# Side-chain changes in a minibinder designed against an FKBP-type isomerase

The target was an FKBP-type peptidyl-prolyl cis-trans isomerase from Muribaculaceae.

Target sequence: MENAGEGEKVKDNDRVVVNYKGSFTNGHVFDASEKHGGTATFSPSNVVPGFGEGLKMLSKGGKATLYIPGKLAYGVHGNPGAGIGPNQMLVFEVEVVDINPNK

Starting binder sequence: SSEEEEQELAQLAFMLMLLEIMLNDPETNIEDIREAFYHFWKKMVKLYEKLKDNEEFKEIARDYMELMARFKKKEEEEENQ

The two are predicted to dock like this:
């Protein structure tokens, strides 16, 4: 983790605005906020458990690189639509841009 | 600041927990585990001068070395199969 950010930490049901990049350990990028027009907004409770818990360690402006074991991601089934196989470890680079914007 | 250091230590502890989870999971690819351990090591090196005298950081470092020993044993077992 590069830094934690400042202020209150992300909570389970917060709407969190992030820049993120998801890759495998070999560098292959399977997803990124950039592919969706810039930042993305989601709640920790609506993403894979390992990523959600990692987000809750951050505050606004926080950055981290998270190595998420498959068990805490898509597990034995993977996510074939995203090209993610069984038991695949995911590497998430994430920056919290804002928390609960306009609220 | 002391609050900033506490948050950095909490994040390291979380990352260390992730390392243990992946070690305990026979389905996690050994090469992926190696990359995760290397990343954690680099993070510890970056924080060393700041945190070297902090007791929690020293505990984290000792726990990491224990996990590394377990990882080396796991590597040896897979190499012999």
């Amino acid at each position: 983790m590069e830094n934690a950010g400042e202020g209150e930490k992300v909570k389970d049901n917060d709407r969190v605005v992030v820049n993120y990049k998801g890759s495998f350990t070999n560098g292959h990028v399977f997803d990124a906020s950039e592919k969706h027009g810039g930042t993305a907004t989601f709640s920790p409770s609506n993403v894979v458990p390992g990523f959600g818990e990692g987000l809750k360690m951050l505050s606004k402006g926080g950055k981290a690189t998270l190595y998420i074991p498959g068990k805490l991601a898509y597990g034995v089934h993977g996510n074939p639509g995203a090209g993610i196989g069984p038991n695949q470890m995911l590497v998430f680079e994430v920056e919290v841009v804002d928390i609960n914007p306009n609220k | 600041s002391s609050e900033e250091e506490e948050q950095e230590l909490a994040q390291l502890a979380f990352m260390l927990m992730l390392l243990e989870i992946m070690l305990n999971d026979p389905e996690t690819n050994i090469e992926d585990i190696r990359e995760a351990f290397y990343h954690f090591w680099k993070k510890m090196v970056k924080l060393y001068e700041k945190l070297k005298d902090n007791e929690e950081f020293k505990e984290i470092a000792r726990d990491y070395m224990e996990l590394m020993a377990r990882f080396k044993k796991k590597e040896e077992e897979e190499e012999n199969q």

All structures and effects on binding described here were computed, not measured.

## Helix 1 and the adjoining loop

The first variant carried F14K in binder helix 1, where the phenylalanine had rested against target E53, G54 and M57. Versus the starting design, it was predicted to be a far weaker binder. It could not be placed reliably on the target, probably because a flexible, charged lysine was a poor substitute for a flat ring covering glycine and methionine.

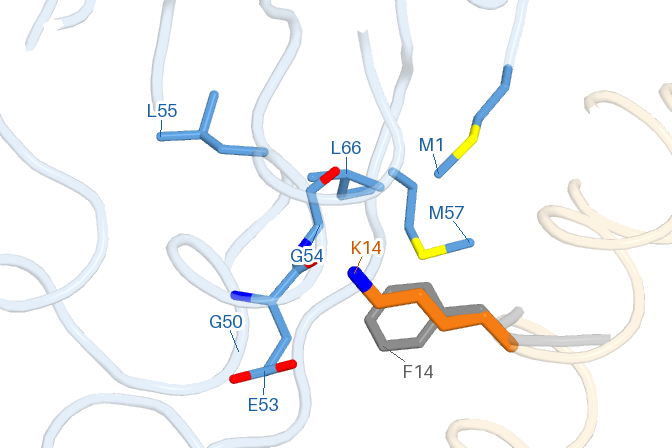
F14K overlaid on the earlier pose near target E53, G54 and M57, with the old side chain gray, the new one orange and target residues blue. These views use one predicted model apiece and draw its polar contacts as dashes; the description keeps to bonds found in a majority of the models.

T28Y replaced a binder loop threonine that only grazed target M89. Once it was made, the modelled interaction was severely undermined. No dependable pose emerged, and the loop may have lacked room for a large ring.

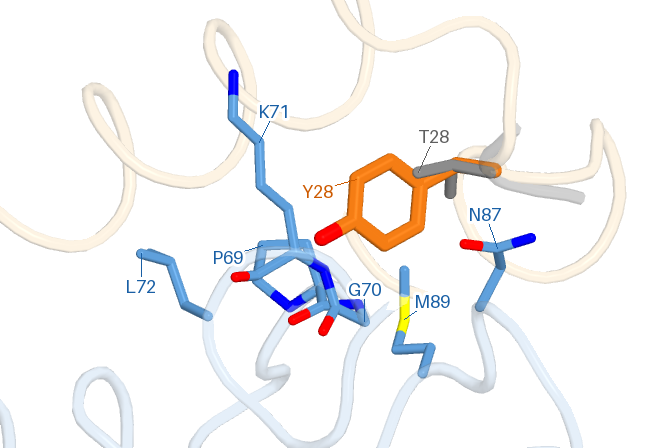
T28Y overlaid on the earlier pose near target P69, K71, N87 and M89.

In the same loop, E27L replaced a glutamate that lay against target N87 and hydrogen-bonded to it. Swapped into the starting design, the change boosted predicted binding and was carried forward. Leucine kept the contact without the hydrogen bond, suggesting that the bond had not repaid the cost of partly shielding a charge from water.

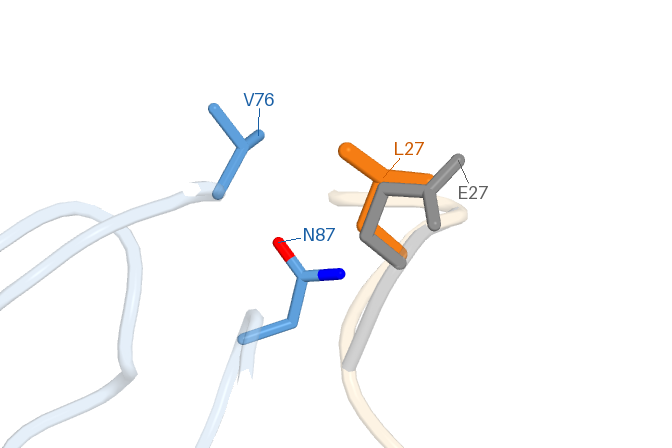
E27L beside target V76 and N87.

## Helix 2, the loop and the middle of helix 1

E35D shortened a side chain in binder helix 2 that touched target T25. When it was applied, computed binding went down. Aspartate still reached T25, so the contacts did not explain the loss.

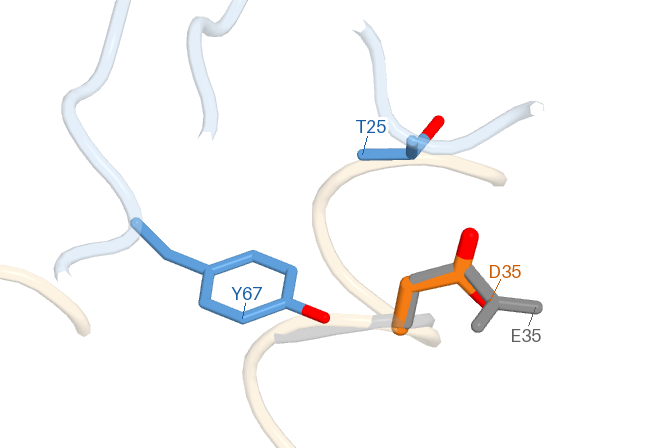
E35D beside target T25 and Y67.

L27I and A36V together altered the loop leucine against target N87 and a helix 2 alanine against target Y67. Versus the best design so far, this variant was expected to bind far more weakly. Its position on the target was uncertain. Both new side chains branch close to the backbone and may have fitted poorly, but their effects could not be separated.

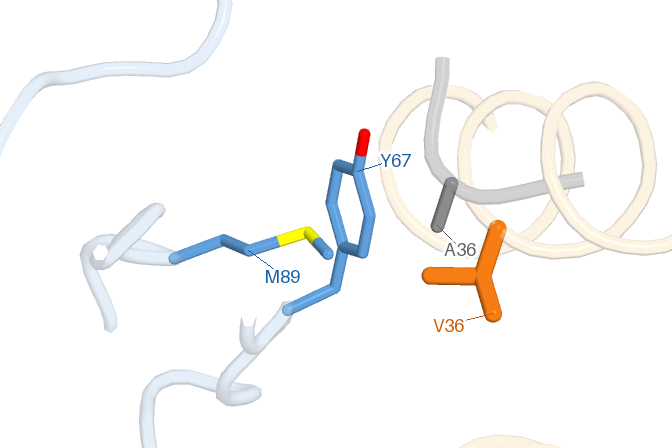
A36V beside target Y67 and M89.

F14Q put a neutral amide in place of the ring covering target E53, G54 and M57. With this change, the predicted interaction was greatly weakened. No reliable complex was obtained. Since glutamine is uncharged, loss of the hydrophobic ring seemed the likelier cause of both this result and that with lysine.

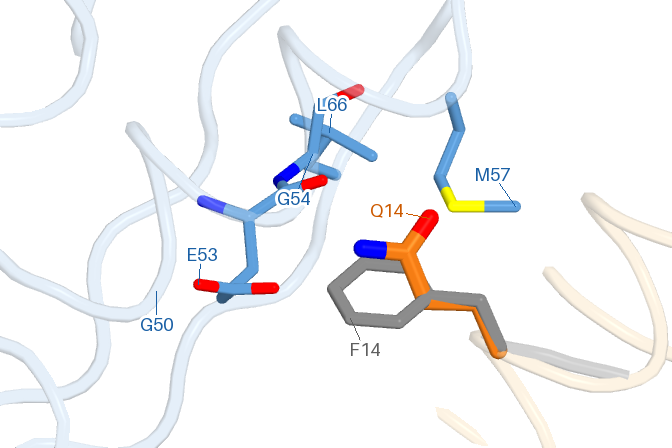
F14Q overlaid on the earlier pose near target E53, G54 and M57.

## The start of helix 1, and helix 3

Q7K changed a glutamine early in binder helix 1 that touched target A4. Introduced into the best design so far, it boosted modelled binding and was retained alongside E27L. Lysine stayed against A4 and added hydrogen bonds to target S59 and the backbone of target G7. Its length and terminal amine plausibly suited the oxygen atoms offered by these loops.

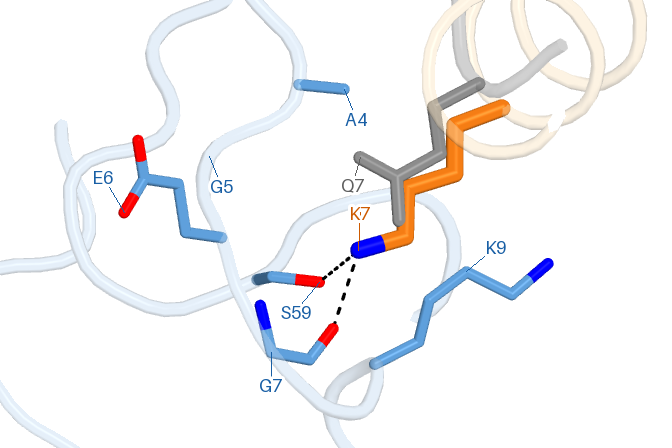
Q7K beside target A4, G7 and S59.

K7E, which replaced that lysine at target A4, G7 and S59, was combined with E35D next to target T25. When both were applied, predicted binding fell sharply. The A4 and T25 contacts survived, but the hydrogen bonds to G7 and S59 disappeared, as expected if they required a donor. E35D alone had cost less in an earlier design, so K7E probably added to the damage.

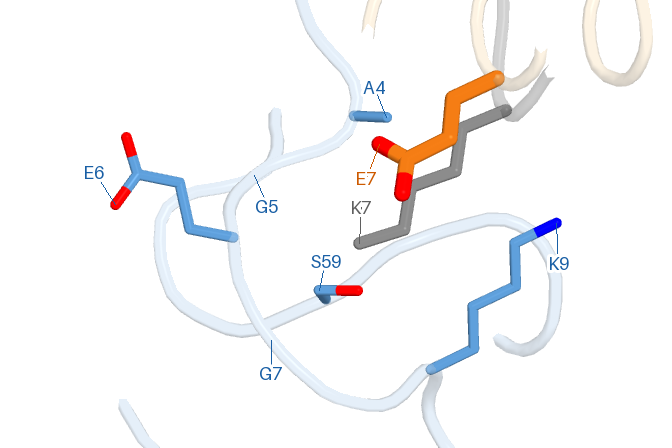
K7E beside target A4, G7 and S59.

K74R exchanged basic residues in binder helix 3, where the lysine had no persistent contact with the target. Versus the best design so far, the variant was predicted to be about as good a binder, and it was not kept. Arginine also found no steady partner, which probably explained the indifference.

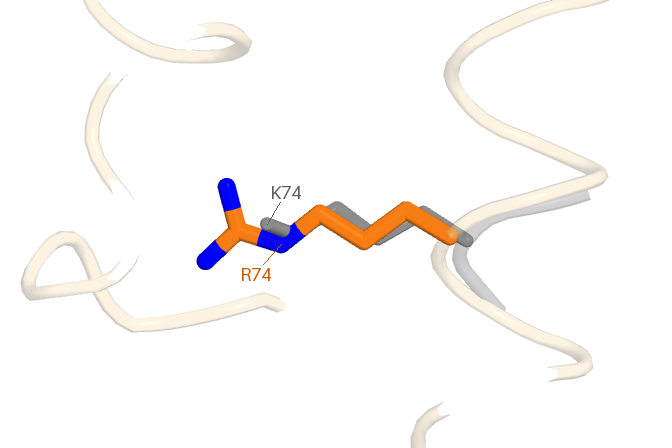
K74R, with no target residue near enough to be drawn.

## Along helices 1 and 2 and their connecting loop

L18M and A36I changed a helix 1 leucine lying on target P69 and the alanine facing target Y67. Once both were made, the computed interaction was badly undermined. The binder took up no well-defined pose. Isoleucine may have crowded the tyrosine, or methionine may have fitted the proline less snugly, but neither change was tested alone.

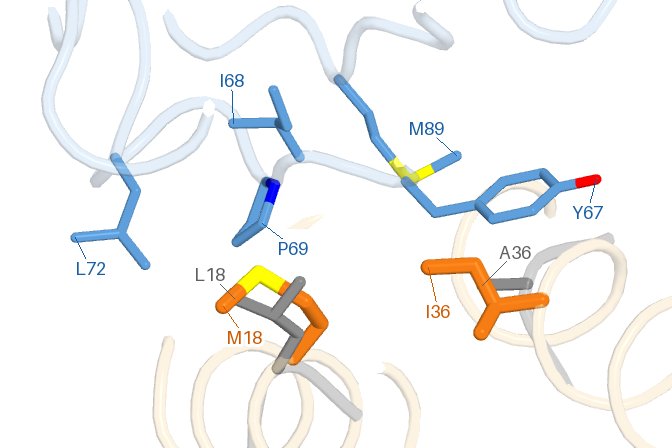
L18M and A36I beside target Y67, P69 and M89.

D32M removed a helix 2 aspartate that hydrogen-bonded to target T25 and lay against both T25 and M89. Swapped into the best design so far, it greatly impaired predicted binding. No trustworthy pose remained. Methionine could not readily reproduce the hydrogen bond, which may have helped to position the helix.

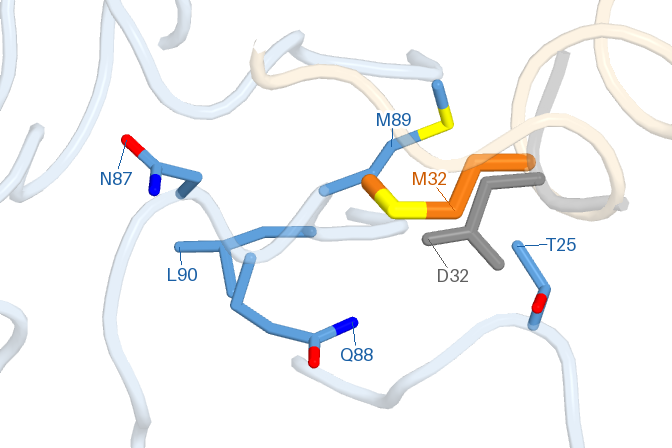
D32M overlaid on the earlier pose near target T25 and M89.

A10S and L18V both lay in binder helix 1, where the alanine brushed target M57 and the leucine met target P69. With the pair applied, modelled binding dropped steeply. The arrangement of the complex was unresolved. Valine has less reach than leucine, and both new residues favor helices less than those they replaced, so either could have contributed.

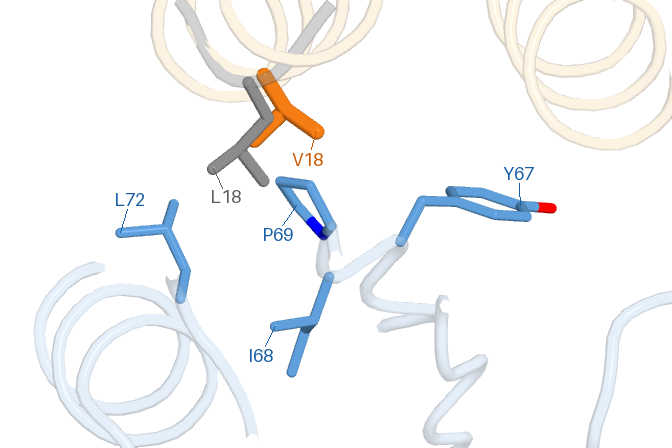
L18V beside target Y67, P69 and L72.

F14N placed a short amide where the binder's ring met target E53, G54 and M57. Compared with the best design so far, this was predicted to be a much weaker binder. Like the lysine and glutamine variants, it lacked a reliable pose, reinforcing the inference that this target helix needed broad, nonpolar cover.

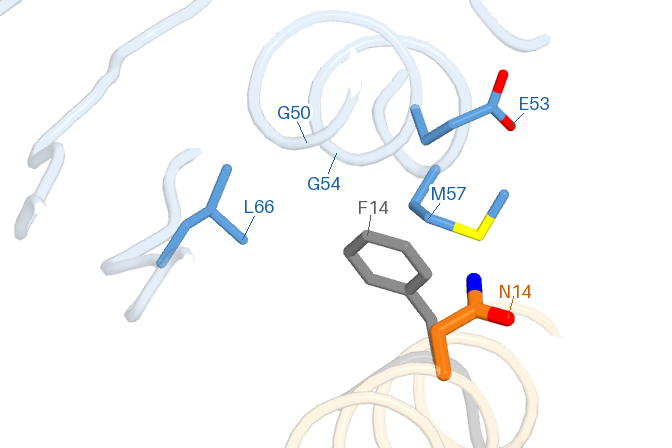
F14N overlaid on the earlier pose near target E53, G54 and M57.

D25N neutralized a binder loop aspartate that made only glancing contact with target K71. Once it was made, the predicted interaction was much diminished. The binder could not be positioned with confidence. Attraction to the lysine or support for the loop's shape may have been lost, although so slight a contact did not explain so large an effect.

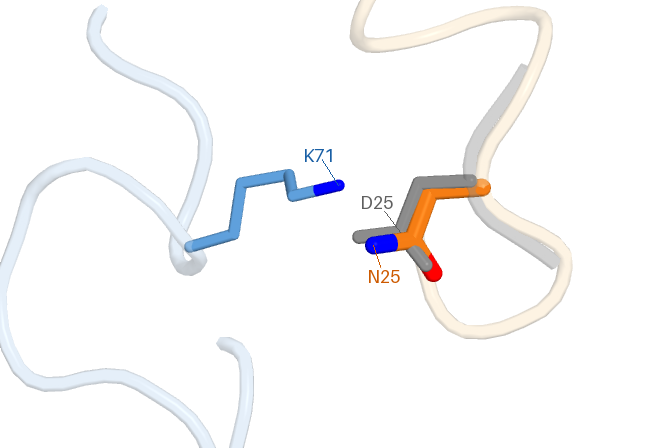
D25N overlaid on the earlier pose near target K71.

D32V and E35A removed two helix 2 carboxylates beside target T25, where the aspartate had formed a hydrogen bond while also touching target M89. Placed in the best design so far, they severely impaired computed binding. No convincing pose was found. The result echoed D32M and was consistent with a need for the aspartate, though the share due to E35A was unknown.

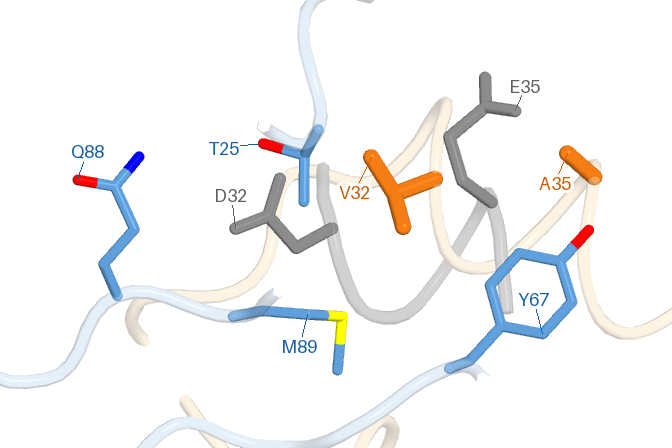
D32V and E35A beside target T25, Y67 and M89.

Q11L and M15Y changed successive turns of binder helix 1. The glutamine had touched target A4 and hydrogen-bonded to the backbone of target M57, while the methionine scarcely reached target T65 and L66. When both were applied, predicted binding rose greatly, and the pair was carried forward.

Binder L11 now nestled against target M57 and L58, and binder Y15 lay on target L66 and hydrogen-bonded to target E2. Farther along, binder I21 gained contact with target L72. The pair probably enlarged the hydrophobic patch around binder F14, but neither change could be credited separately.

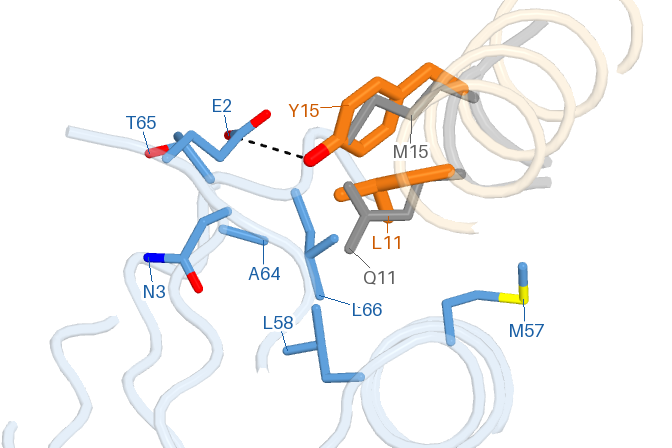
Q11L and M15Y beside target E2, M57, L58 and L66.

## Helix 2 at the target strand, helix 3 and the loop

A36F put a ring in place of the binder alanine, which by then touched target Y67 and M89. Versus the best design so far, the variant was predicted to be the weaker binder. Phenylalanine kept only Y67. Binder L11 lost target L58, binder Y15 lost target E2 and L66, and binder Y15 and H39 gained hydrogen bonds to the backbone of target T65. The added bulk appeared to shift the binder at the expense of helix 1.

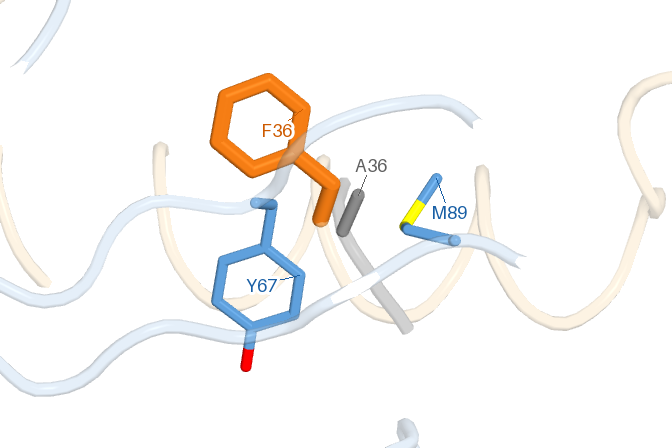
A36F beside target Y67 and M89.

E55P replaced a glutamate in binder helix 3 that had no lasting contact with the target. Once it was made, the modelled interaction was essentially preserved, and the change was not adopted. Proline likewise made no steady contact. Although it often disrupts helices, any distortion here apparently did not reach the interface.

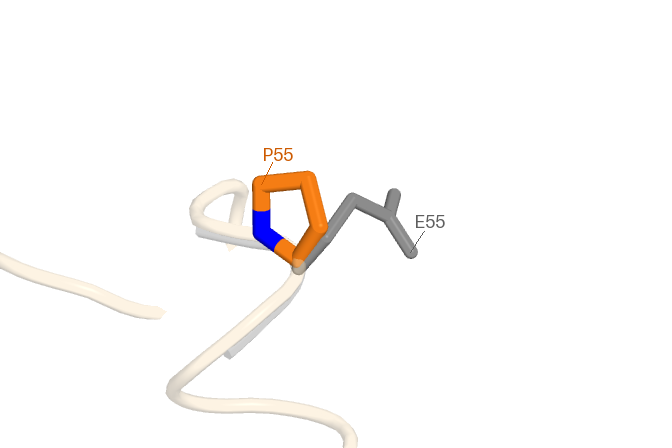
E55P, with no target residue near enough to be drawn.

L27E and A36F replaced the binder leucine on target N87 and the alanine on target Y67 and M89. Swapped into the best design so far, they strongly impaired predicted binding. Glutamate regained its hydrogen bond to N87, but phenylalanine again kept only Y67, and binder L11 and Y15 parted from target L58 and L66, respectively.

New contacts did not compensate: binder M22 met target Y67, binder Y15 hydrogen-bonded to the target T65 backbone, and binder H39 to target E2. The loss exceeded that with A36F alone, again suggesting that leucine suited binder position 27 better than glutamate.

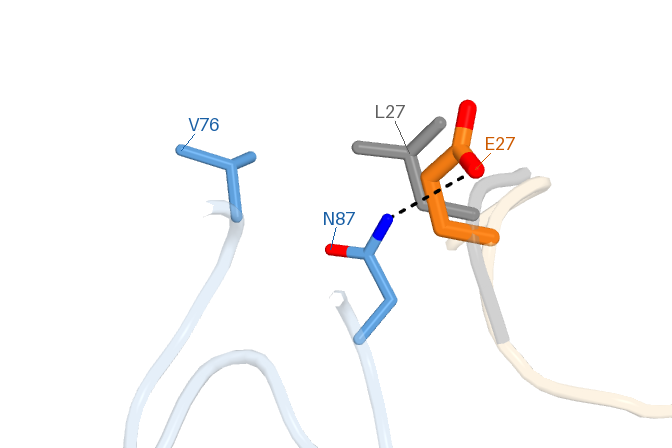
L27E beside target V76 and N87.

## What the target wants from a binder

The best design overall carried Q7K, Q11L, M15Y and E27L. Its interface was modelled with confidence, and it was predicted to bind far better than the starting design.

Final binder sequence: SSEEEEKELALLAFYLMLLEIMLNDPLTNIEDIREAFYHFWKKMVKLYEKLKDNEEFKEIARDYMELMARFKKKEEEEENQ

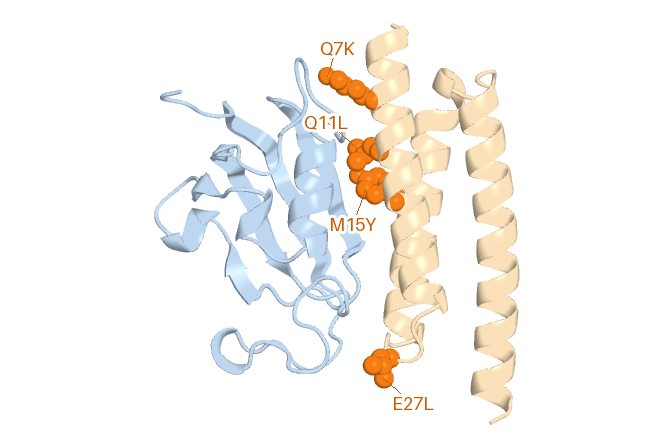
The final complex, with the target pale blue, the binder pale orange and side chains that differ from the start shown as orange spheres.

On binder helix 1, the predictions favored a hydrophobic face with hydrogen bonds at its edge. This meant phenylalanine at position 14 over target E53, G54 and M57, the pairing of L11 and Y15 against target M57, L58 and L66, and a long donor such as lysine at position 7 for target G7 and S59.

In the binder loop and helix 2, they favored leucine at 27 against target N87, aspartate at 25, and aspartate at 32 with glutamate at 35 beside target T25. Position 36 was best left as a small alanine against target Y67 and M89. Binder L18 was retained, although it was only ever changed in combination.

The predictions disfavored polar replacements for binder F14, removal of the carboxylate at 25 or 32, shortening of E35, and large rings at 28 or 36, while the helix 3 changes offered nothing. Hydrogen bonds alone were an unreliable guide, since the favored design gave some up while gaining hydrophobic contact.